Client: The target is an SRPBCC domain-containing protein: MTANATKRITFERTYTAPLEDVWELWTTKDGIESWWGPEGFSVTVHELDLRAGGLMRYAMTATAPDQVAGMKQAGLPLTSEARLTYSEVTPQRRLGYTTVVDFIQGVAPYDVSTLVELHPNGQAVRMVVTSDAMHSEEWTKRASQGLESQLGKLSKRFQR

The starting minibinder is: ERRARLLAEMIQLLREIAPVVGPDEPDETFKEIGKIAMFLFFHGFLLEDVVEALKDILEKAKQ

Predicted starting complex, target first:
Amino acid sequence: MTANATKRITFERTYTAPLEDVWELWTTKDGIESWWGPEGFSVTVHELDLRAGGLMRYAMTATAPDQVAGMKQAGLPLTSEARLTYSEVTPQRRLGYTTVVDFIQGVAPYDVSTLVELHPNGQAVRMVVTSDAMHSEEWTKRASQGLESQLGKLSKRFQR
Amino acid sequence: ERRARLLAEMIQLLREIAPVVGPDEPDETFKEIGKIAMFLFFHGFLLEDVVEALKDILEKAKQ
Repeated sequence: MTANATKRITFERTYTAPLEDVWELWTTKDGIESWWGPEGFSVTVHELDLRAGGLMRYAMTATAPDQVAGMKQAGLPLTSEARLTYSEVTPQRRLGYTTVVDFIQGVAPYDVSTLVELHPNGQAVRMVVTSDAMHSEEWTKRASQGLESQLGKLSKRFQR
Repeated sequence: ERRARLLAEMIQLLREIAPVVGPDEPDETFKEIGKIAMFLFFHGFLLEDVVEALKDILEKAKQ
């Protein structure tokens, strides 16, 4: 038993934006491709079955020439694929999904679930993102820092 | 600049880790650990945190 379910990651952001726009950033091919991934990479959504039990399969591909050159020299992959399974799709209100953490040496594979809640209030949308802790406090901190950075990219879509 | 420097540091750490962790097949170990490191970076982890995690692995492997 290595999972630590007692310390979940939670972020809250409020946007002055149409509810539909926030929802589409999470749920459409173009929306997801517009904000996921680090600088110098492109995102391609290969499958997007937006329903409970449905699969999202996507890839990140390095495109910046100096990064590509270094990765090729080292024999590292230029593309990395990932998938998630949707657990809940309540249009414009709730999006739940699960990923499998199976890449930690010495740790049995386990699920990490994320829930996105959208709470409209007049001209604003309050977004709450809650994710499971990973198998250790250190990995949970790393995941939290990554999620915060990723949500910052989403937030920039609505800055004026 | 900063991302390129961090990527180079990550690659150097992988080169140091592979012969310690997988001395029988260091080239294959490099590729396997490298795939995981790139997966983390590509899919939501900060490159700084991937580098930190690799430093921790190397330090433990030397013990």

Consultant: Every structure and binding outcome here is predicted by computation rather than measured.

Client: How would you describe the impact of the binder edit A53I on binding?

Consultant: Negligible, most likely. In helix 3, Ala53 rests against the target's Trp139. Isoleucine also reaches the target's Arg142, but contacts made by the binder's Ile36 and Asp49 disappear, perhaps offsetting that gain. The starting design remains the current lead.

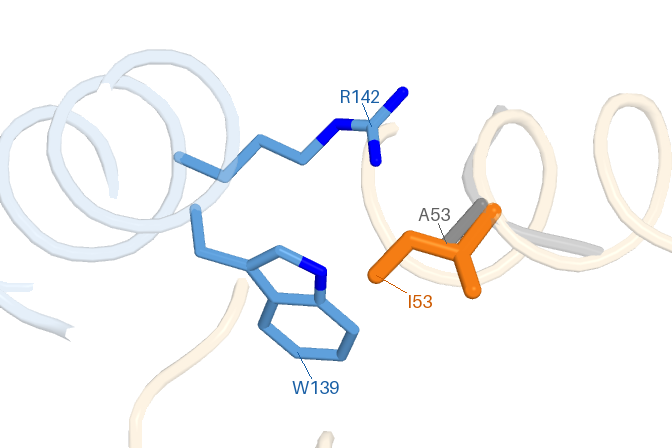
A53I beside target Trp139 and Arg142, with the old side chain gray, the new one orange and target residues blue. These views use one predicted model apiece and draw its polar contacts as dashes; the discussion ignores those that don't recur across predictions.

Client: Is L46N bad news for binding?

Consultant: Yes, very bad, by the prediction. The binder's loop residue Leu46 lies against the target's Gln145 and Gly146, and with asparagine no reliable bound arrangement emerges. This spot seems to need a nonpolar side chain. Leucine stays.

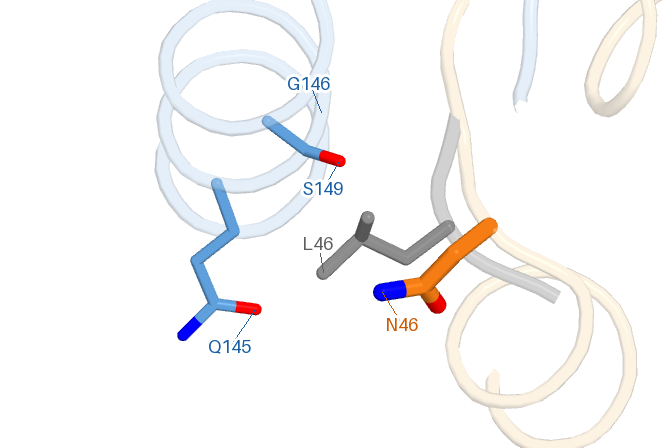
L46N with target Gln145, Gly146 and Ser149.

Client: Is the interaction likely to be reinforced by F42N with E52S?

Consultant: Yes, likely reinforced. In helix 2, Phe42 touches the target's Met60 and Ser80, whereas asparagine touches Met60 and Ala82. In helix 3, Glu52 sits near the target's similarly charged Glu138; serine removes that pairing and hydrogen-bonds to the target's Arg142. Either edit could be responsible, and both enter the current lead.

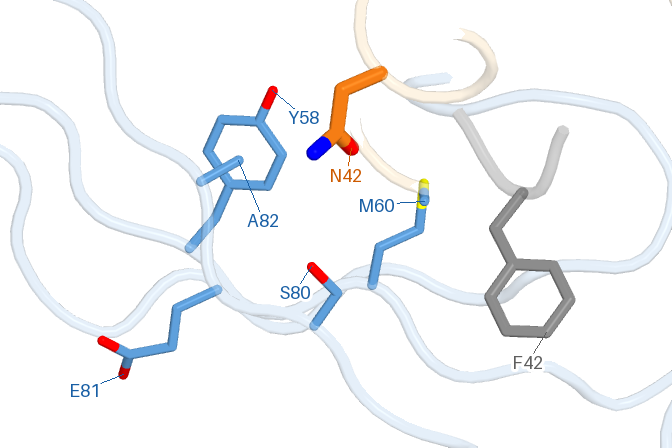
F42N, with the old binder laid onto the new pose, among target Tyr58, Met60, Ser80, Glu81 and Ala82.

Client: Assess whether the variant with D49W and S52E is likely to gain or lose affinity.

Consultant: Likely to lose a great deal, with no dependable complex predicted. The binder's Asp49 hydrogen-bonds to the target's Gln145, and both original residues contact the target's Arg142. Since the starting design accommodates Glu52, bulky tryptophan is the stronger suspect, though this step doesn't isolate it. Neither edit is kept.

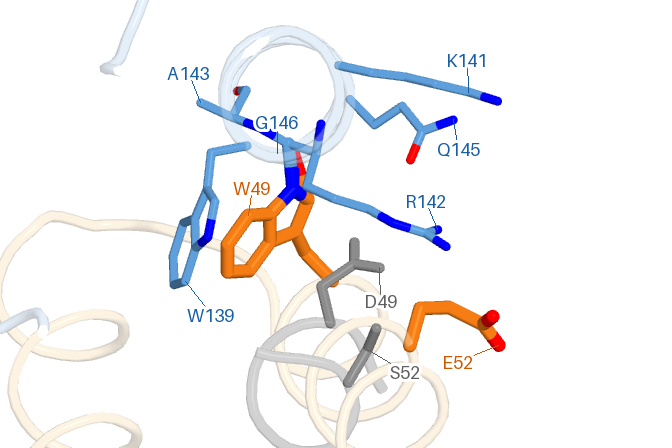
D49W and S52E near target Trp139, Arg142 and Gln145.

Client: Might the variant with L7T and L46S bind more poorly?

Consultant: Yes, poorer binding is expected. In helix 1, Thr7 keeps leucine's contact with the target's Gln67. The binder's Leu46 only grazes the target's Gln145 and Ser149 in the current lead, but serine makes no lasting contact, and the binder's Asp49 loses its hydrogen bond. Leucine may help position that loop. Both edits are dropped.

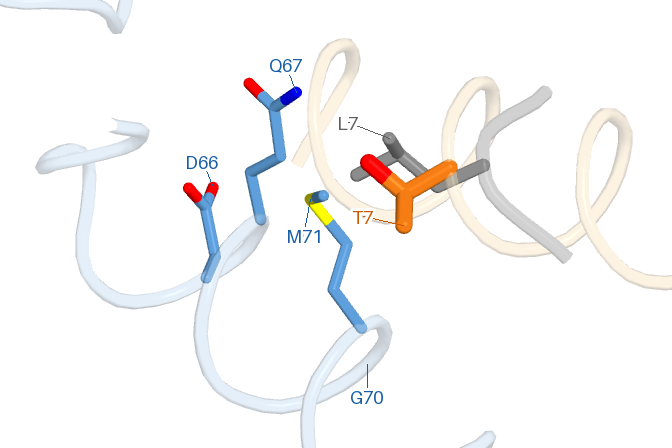
L7T with target Asp66, Gln67, Gly70 and Met71.

Client: What would you expect if F39K were applied?

Consultant: Expect much stronger binding, probably. In helix 2, Phe39 leans on the target's Phe103. Lysine preserves that contact and adds a salt bridge to the target's Asp102. Its hydrocarbon stem and positive tip appear well matched to a loop with aromatic and acidic residues side by side. F39K joins the current lead.

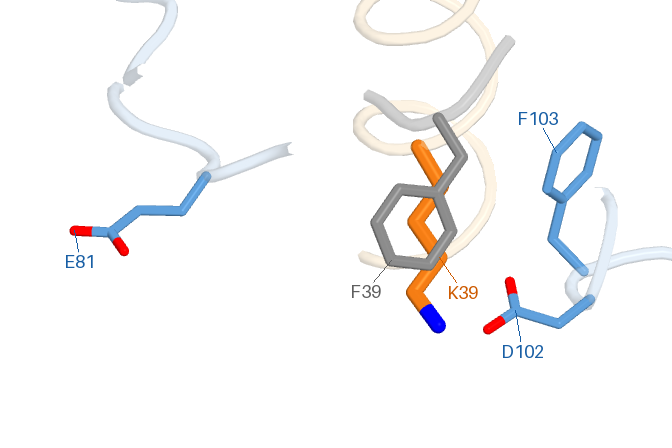
F39K with target Glu81, Asp102 and Phe103.

Client: How would you describe the impact of F45H?

Consultant: Negative, most likely. The binder's loop residue Phe45 nestles among the target's Phe103, Met134, Trp139, Arg142 and Ala143. Histidine retains only the last three, and its polar ring probably suits this largely greasy pocket poorly. The current lead stands.

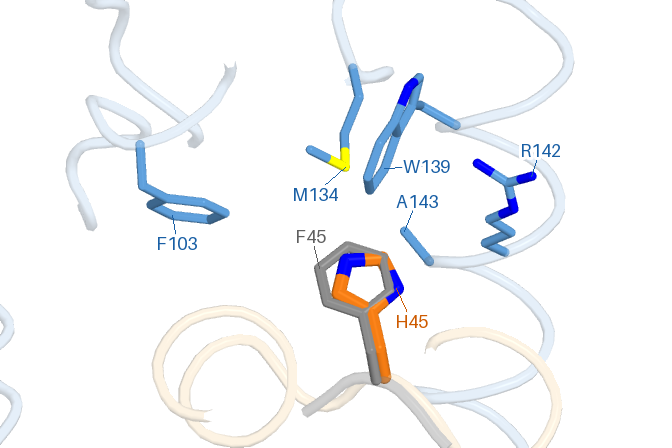
F45H among target Phe103, Met134, Trp139, Arg142 and Ala143.

Client: Is L14D with F45D bad news for binding?

Consultant: Yes, the predicted loss is severe, leaving no credible bound pose. The binder's Leu14, in helix 1, normally meets the target's Leu76, while Phe45 fills the pocket just described. Burying a negative charge is probably costly at either site, but the two effects can't be separated. Both edits are discarded.

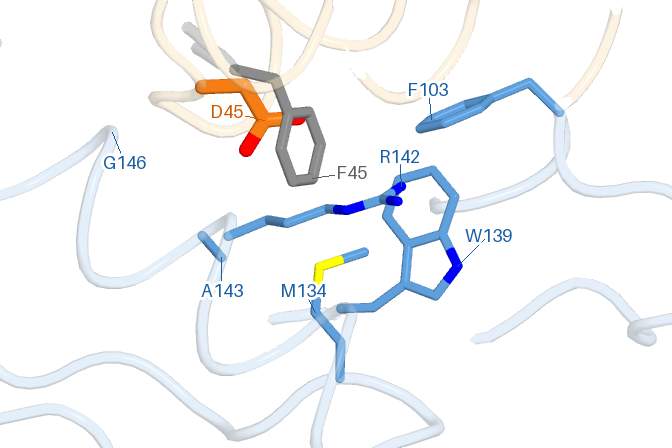
F45D with target Phe103, Met134, Trp139, Arg142 and Ala143.

Client: Are F30A and F41P together likely to reinforce the interaction?

Consultant: No, it is likely to be badly undermined. Alanine gives up the contacts of the binder's Phe30 with the target's Ala74 and Leu76. Proline at binder position 41 still touches the target's Pro38 but loses the target's own Phe41, and it may also distort helix 2. Either loss could matter, and neither edit is carried forward.

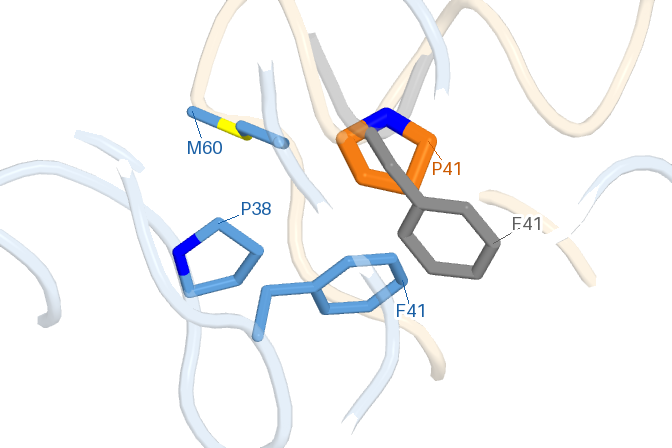
F41P facing target Pro38, Phe41 and Met60.

Client: Is the variant with E1S and I33Y likely to gain or lose affinity?

Consultant: Likely to gain. Neither original residue engages the target consistently. At the binder's tip, Ser1 now brushes the target's Asp66, and in helix 2, Tyr33 hydrogen-bonds to the target's Gln105. Tyrosine's reach and hydroxyl offer a plausible explanation, though serine may contribute. Both pass into the current lead.

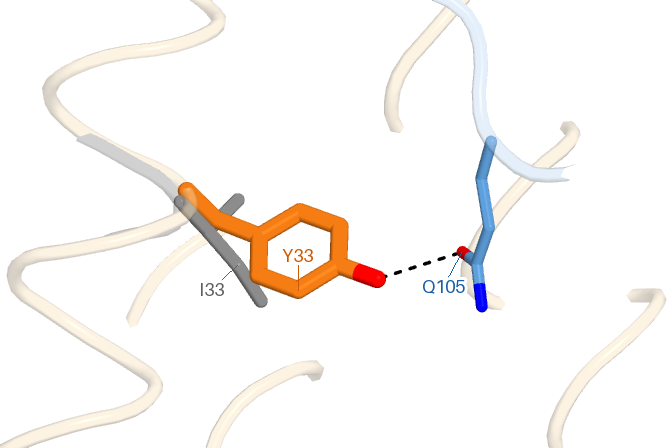
I33Y beside target Gln105.

Client: Might M38H with N42T be expected to bind more poorly?

Consultant: No; predicted binding is similar. In helix 2, histidine loses methionine's contact with the target's Phe41 but hydrogen-bonds to the target's Ser80 and Pro77 backbone. Threonine keeps the target's Met60 within reach, yet surrenders asparagine's hydrogen bonds to its Tyr58, Ser80 and Glu81. Gains and losses may cancel, and the current lead is unchanged.

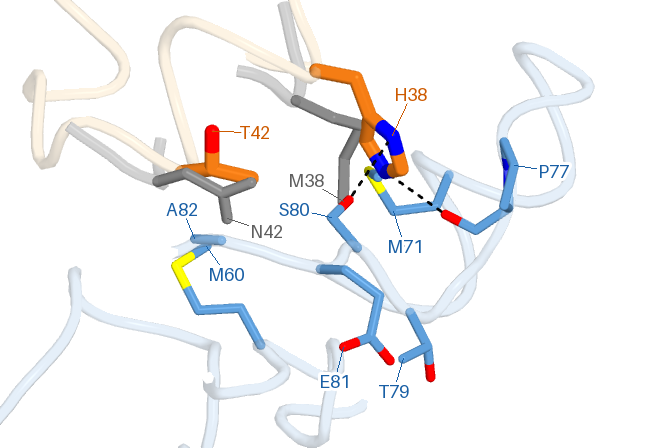
M38H and N42T near target Met60, Met71, Pro77, Ser80 and Glu81.

Client: What would you expect from L40M with F45I?

Consultant: Expect stronger binding, probably. In helix 2, Met40 touches the target's Phe103 and Trp139, as leucine does. The binder's Ile45 keeps the same three partners as histidine, suggesting that histidine's trouble is polarity more than lost reach. Elsewhere, the binder's Tyr33, Lys39 and His43 gain packing against the target's Gln105, Asp102 and Val101, respectively, so helix 2 may settle more snugly. The pair enters the current lead, with neither edit credited alone.

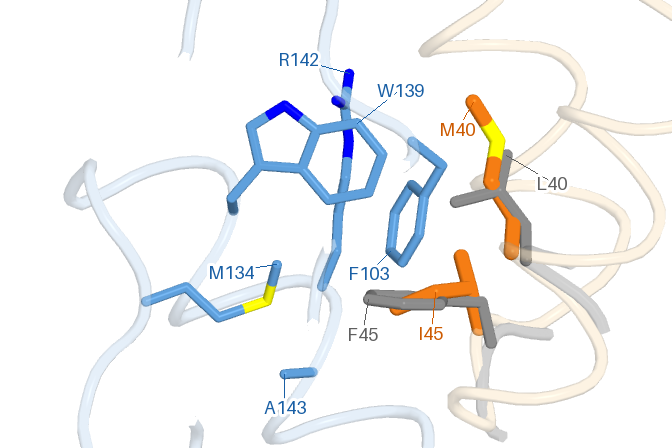
F45I and L40M among target Phe103, Met134, Trp139, Arg142 and Ala143.

Client: How would you describe the impact of L7T with D49N?

Consultant: Negligible, most likely. The binder's Thr7 retains the target's Gln67 but loses its Gly70 and Met71. The binder's Asn49 preserves aspartate's contacts with the target's Arg142 and Gln145, so a charge seems unnecessary there. Neither edit is adopted, but tolerance of threonine hints that L46S drives the earlier loss with L7T.

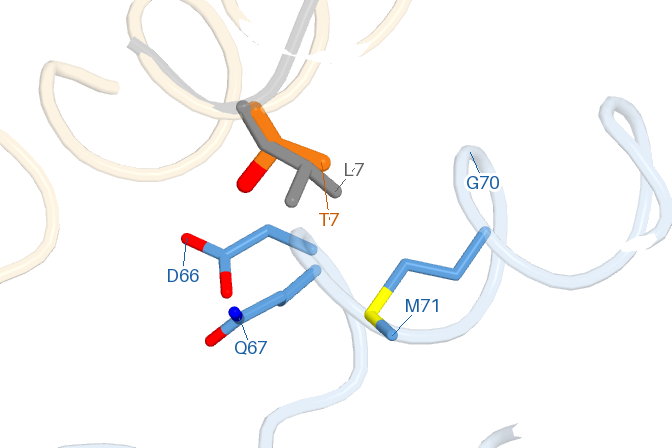
L7T beside target Asp66, Gln67, Gly70 and Met71.

Client: Is K39L with D49Q bad news for binding?

Consultant: Yes, it's predicted to be. The binder's Leu39 still meets the target's Phe103 but cannot form lysine's salt bridge to Asp102. The binder's Gln49 maintains aspartate's contacts, which makes the missing bridge the likelier cause. Both edits are set aside.

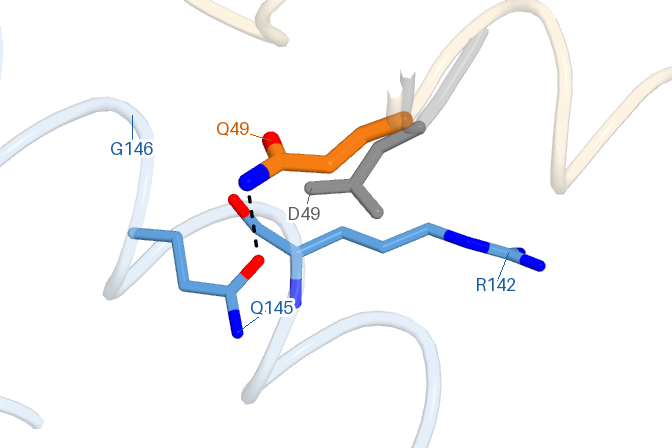
D49Q with target Arg142, Gln145 and Gly146.

Client: Is the interaction likely to be reinforced by R3E?

Consultant: No, likely left as is. In helix 1, Arg3 forms salt bridges with the target's Glu39 and Asp66, while glutamate merely skims its Gln67. The contacts don't explain why losing both bridges costs so little. Arginine stays.

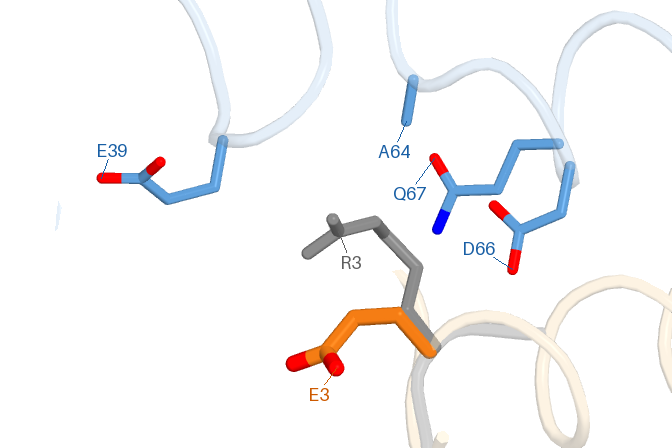
R3E near target Glu39, Ala64, Asp66 and Gln67.

Client: Assess whether L7H with F30L is likely to gain or lose affinity.

Consultant: Likely neither; predicted affinity holds. Of leucine's three target partners, the binder's His7 keeps only Gln67. The binder's Leu30 touches the target's Ala74 and Leu76 more faintly than phenylalanine does, so thinner packing seems tolerable here. The current lead remains.

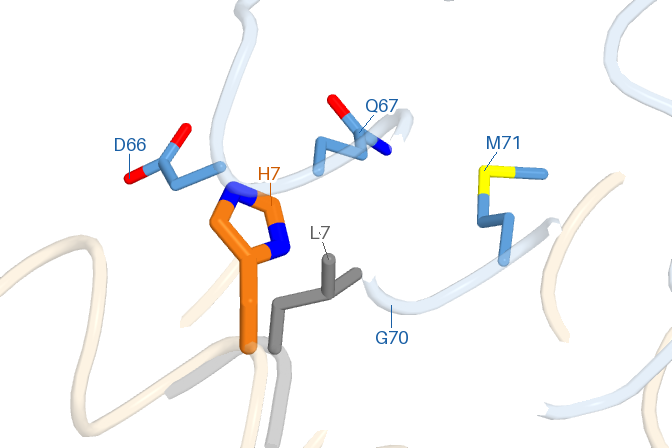
L7H with target Asp66, Gln67, Gly70 and Met71.

Client: Might the R15L variant bind more poorly?

Consultant: No; similar binding is expected. In helix 1, Arg15 only just reaches the target's Ala74, and leucine has no persistent contact, so little appears to be at stake. The edit is not kept.

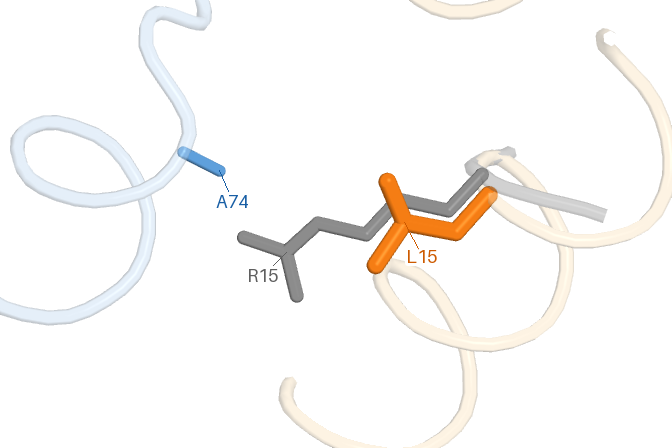
R15L beside target Ala74.

Client: Which design is best overall?

Consultant: The one carrying E1S, I33Y, F39K, L40M, F42N, F45I and E52S. It has a confidently modelled interface and is predicted to bind far better than the start.

Its sequence is: SRRARLLAEMIQLLREIAPVVGPDEPDETFKEYGKIAMKMFNHGILLEDVVSALKDILEKAKQ

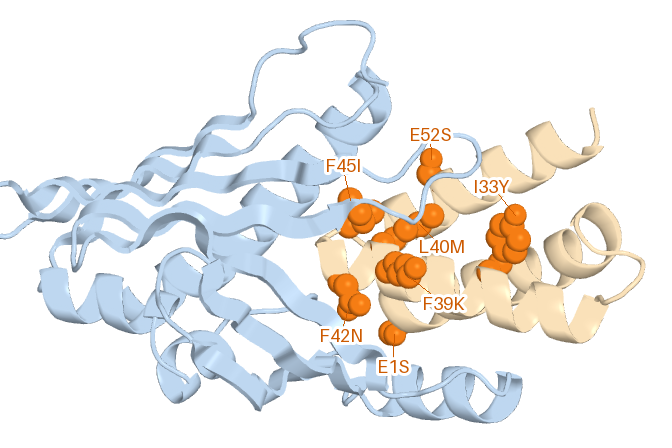
The final complex, with the target pale blue, the binder pale orange and side chains that differ from the start as orange spheres.

Client: What does this target want from a binder?

Consultant: The predictions favor an interface carried by helix 2 and the following loop. Its nonpolar part places the binder's Met40 and Ile45 around the target's Trp139, the binder's Phe41 against the target's Pro38, Phe41 and Met60, and the binder's Leu46 over the target's Gln145 and Gly146.

Around this, they favor matched polar groups, most clearly lysine at binder position 39 for the target's Asp102. Support for the binder's Tyr33, Asn42 and Ser52, facing the target's Gln105, Ser80 and Arg142, comes only from paired edits. Binder position 49 seems to suit a modest polar side chain that hydrogen-bonds to the target's Gln145, while binder positions 3, 7 and 15 are more forgiving.

The predictions argue against polar replacements at binder positions 45 and 46. With less certainty about individual blame, they also disfavor aspartate at 14, alanine at 30, leucine at 39, proline at 41 and tryptophan at 49.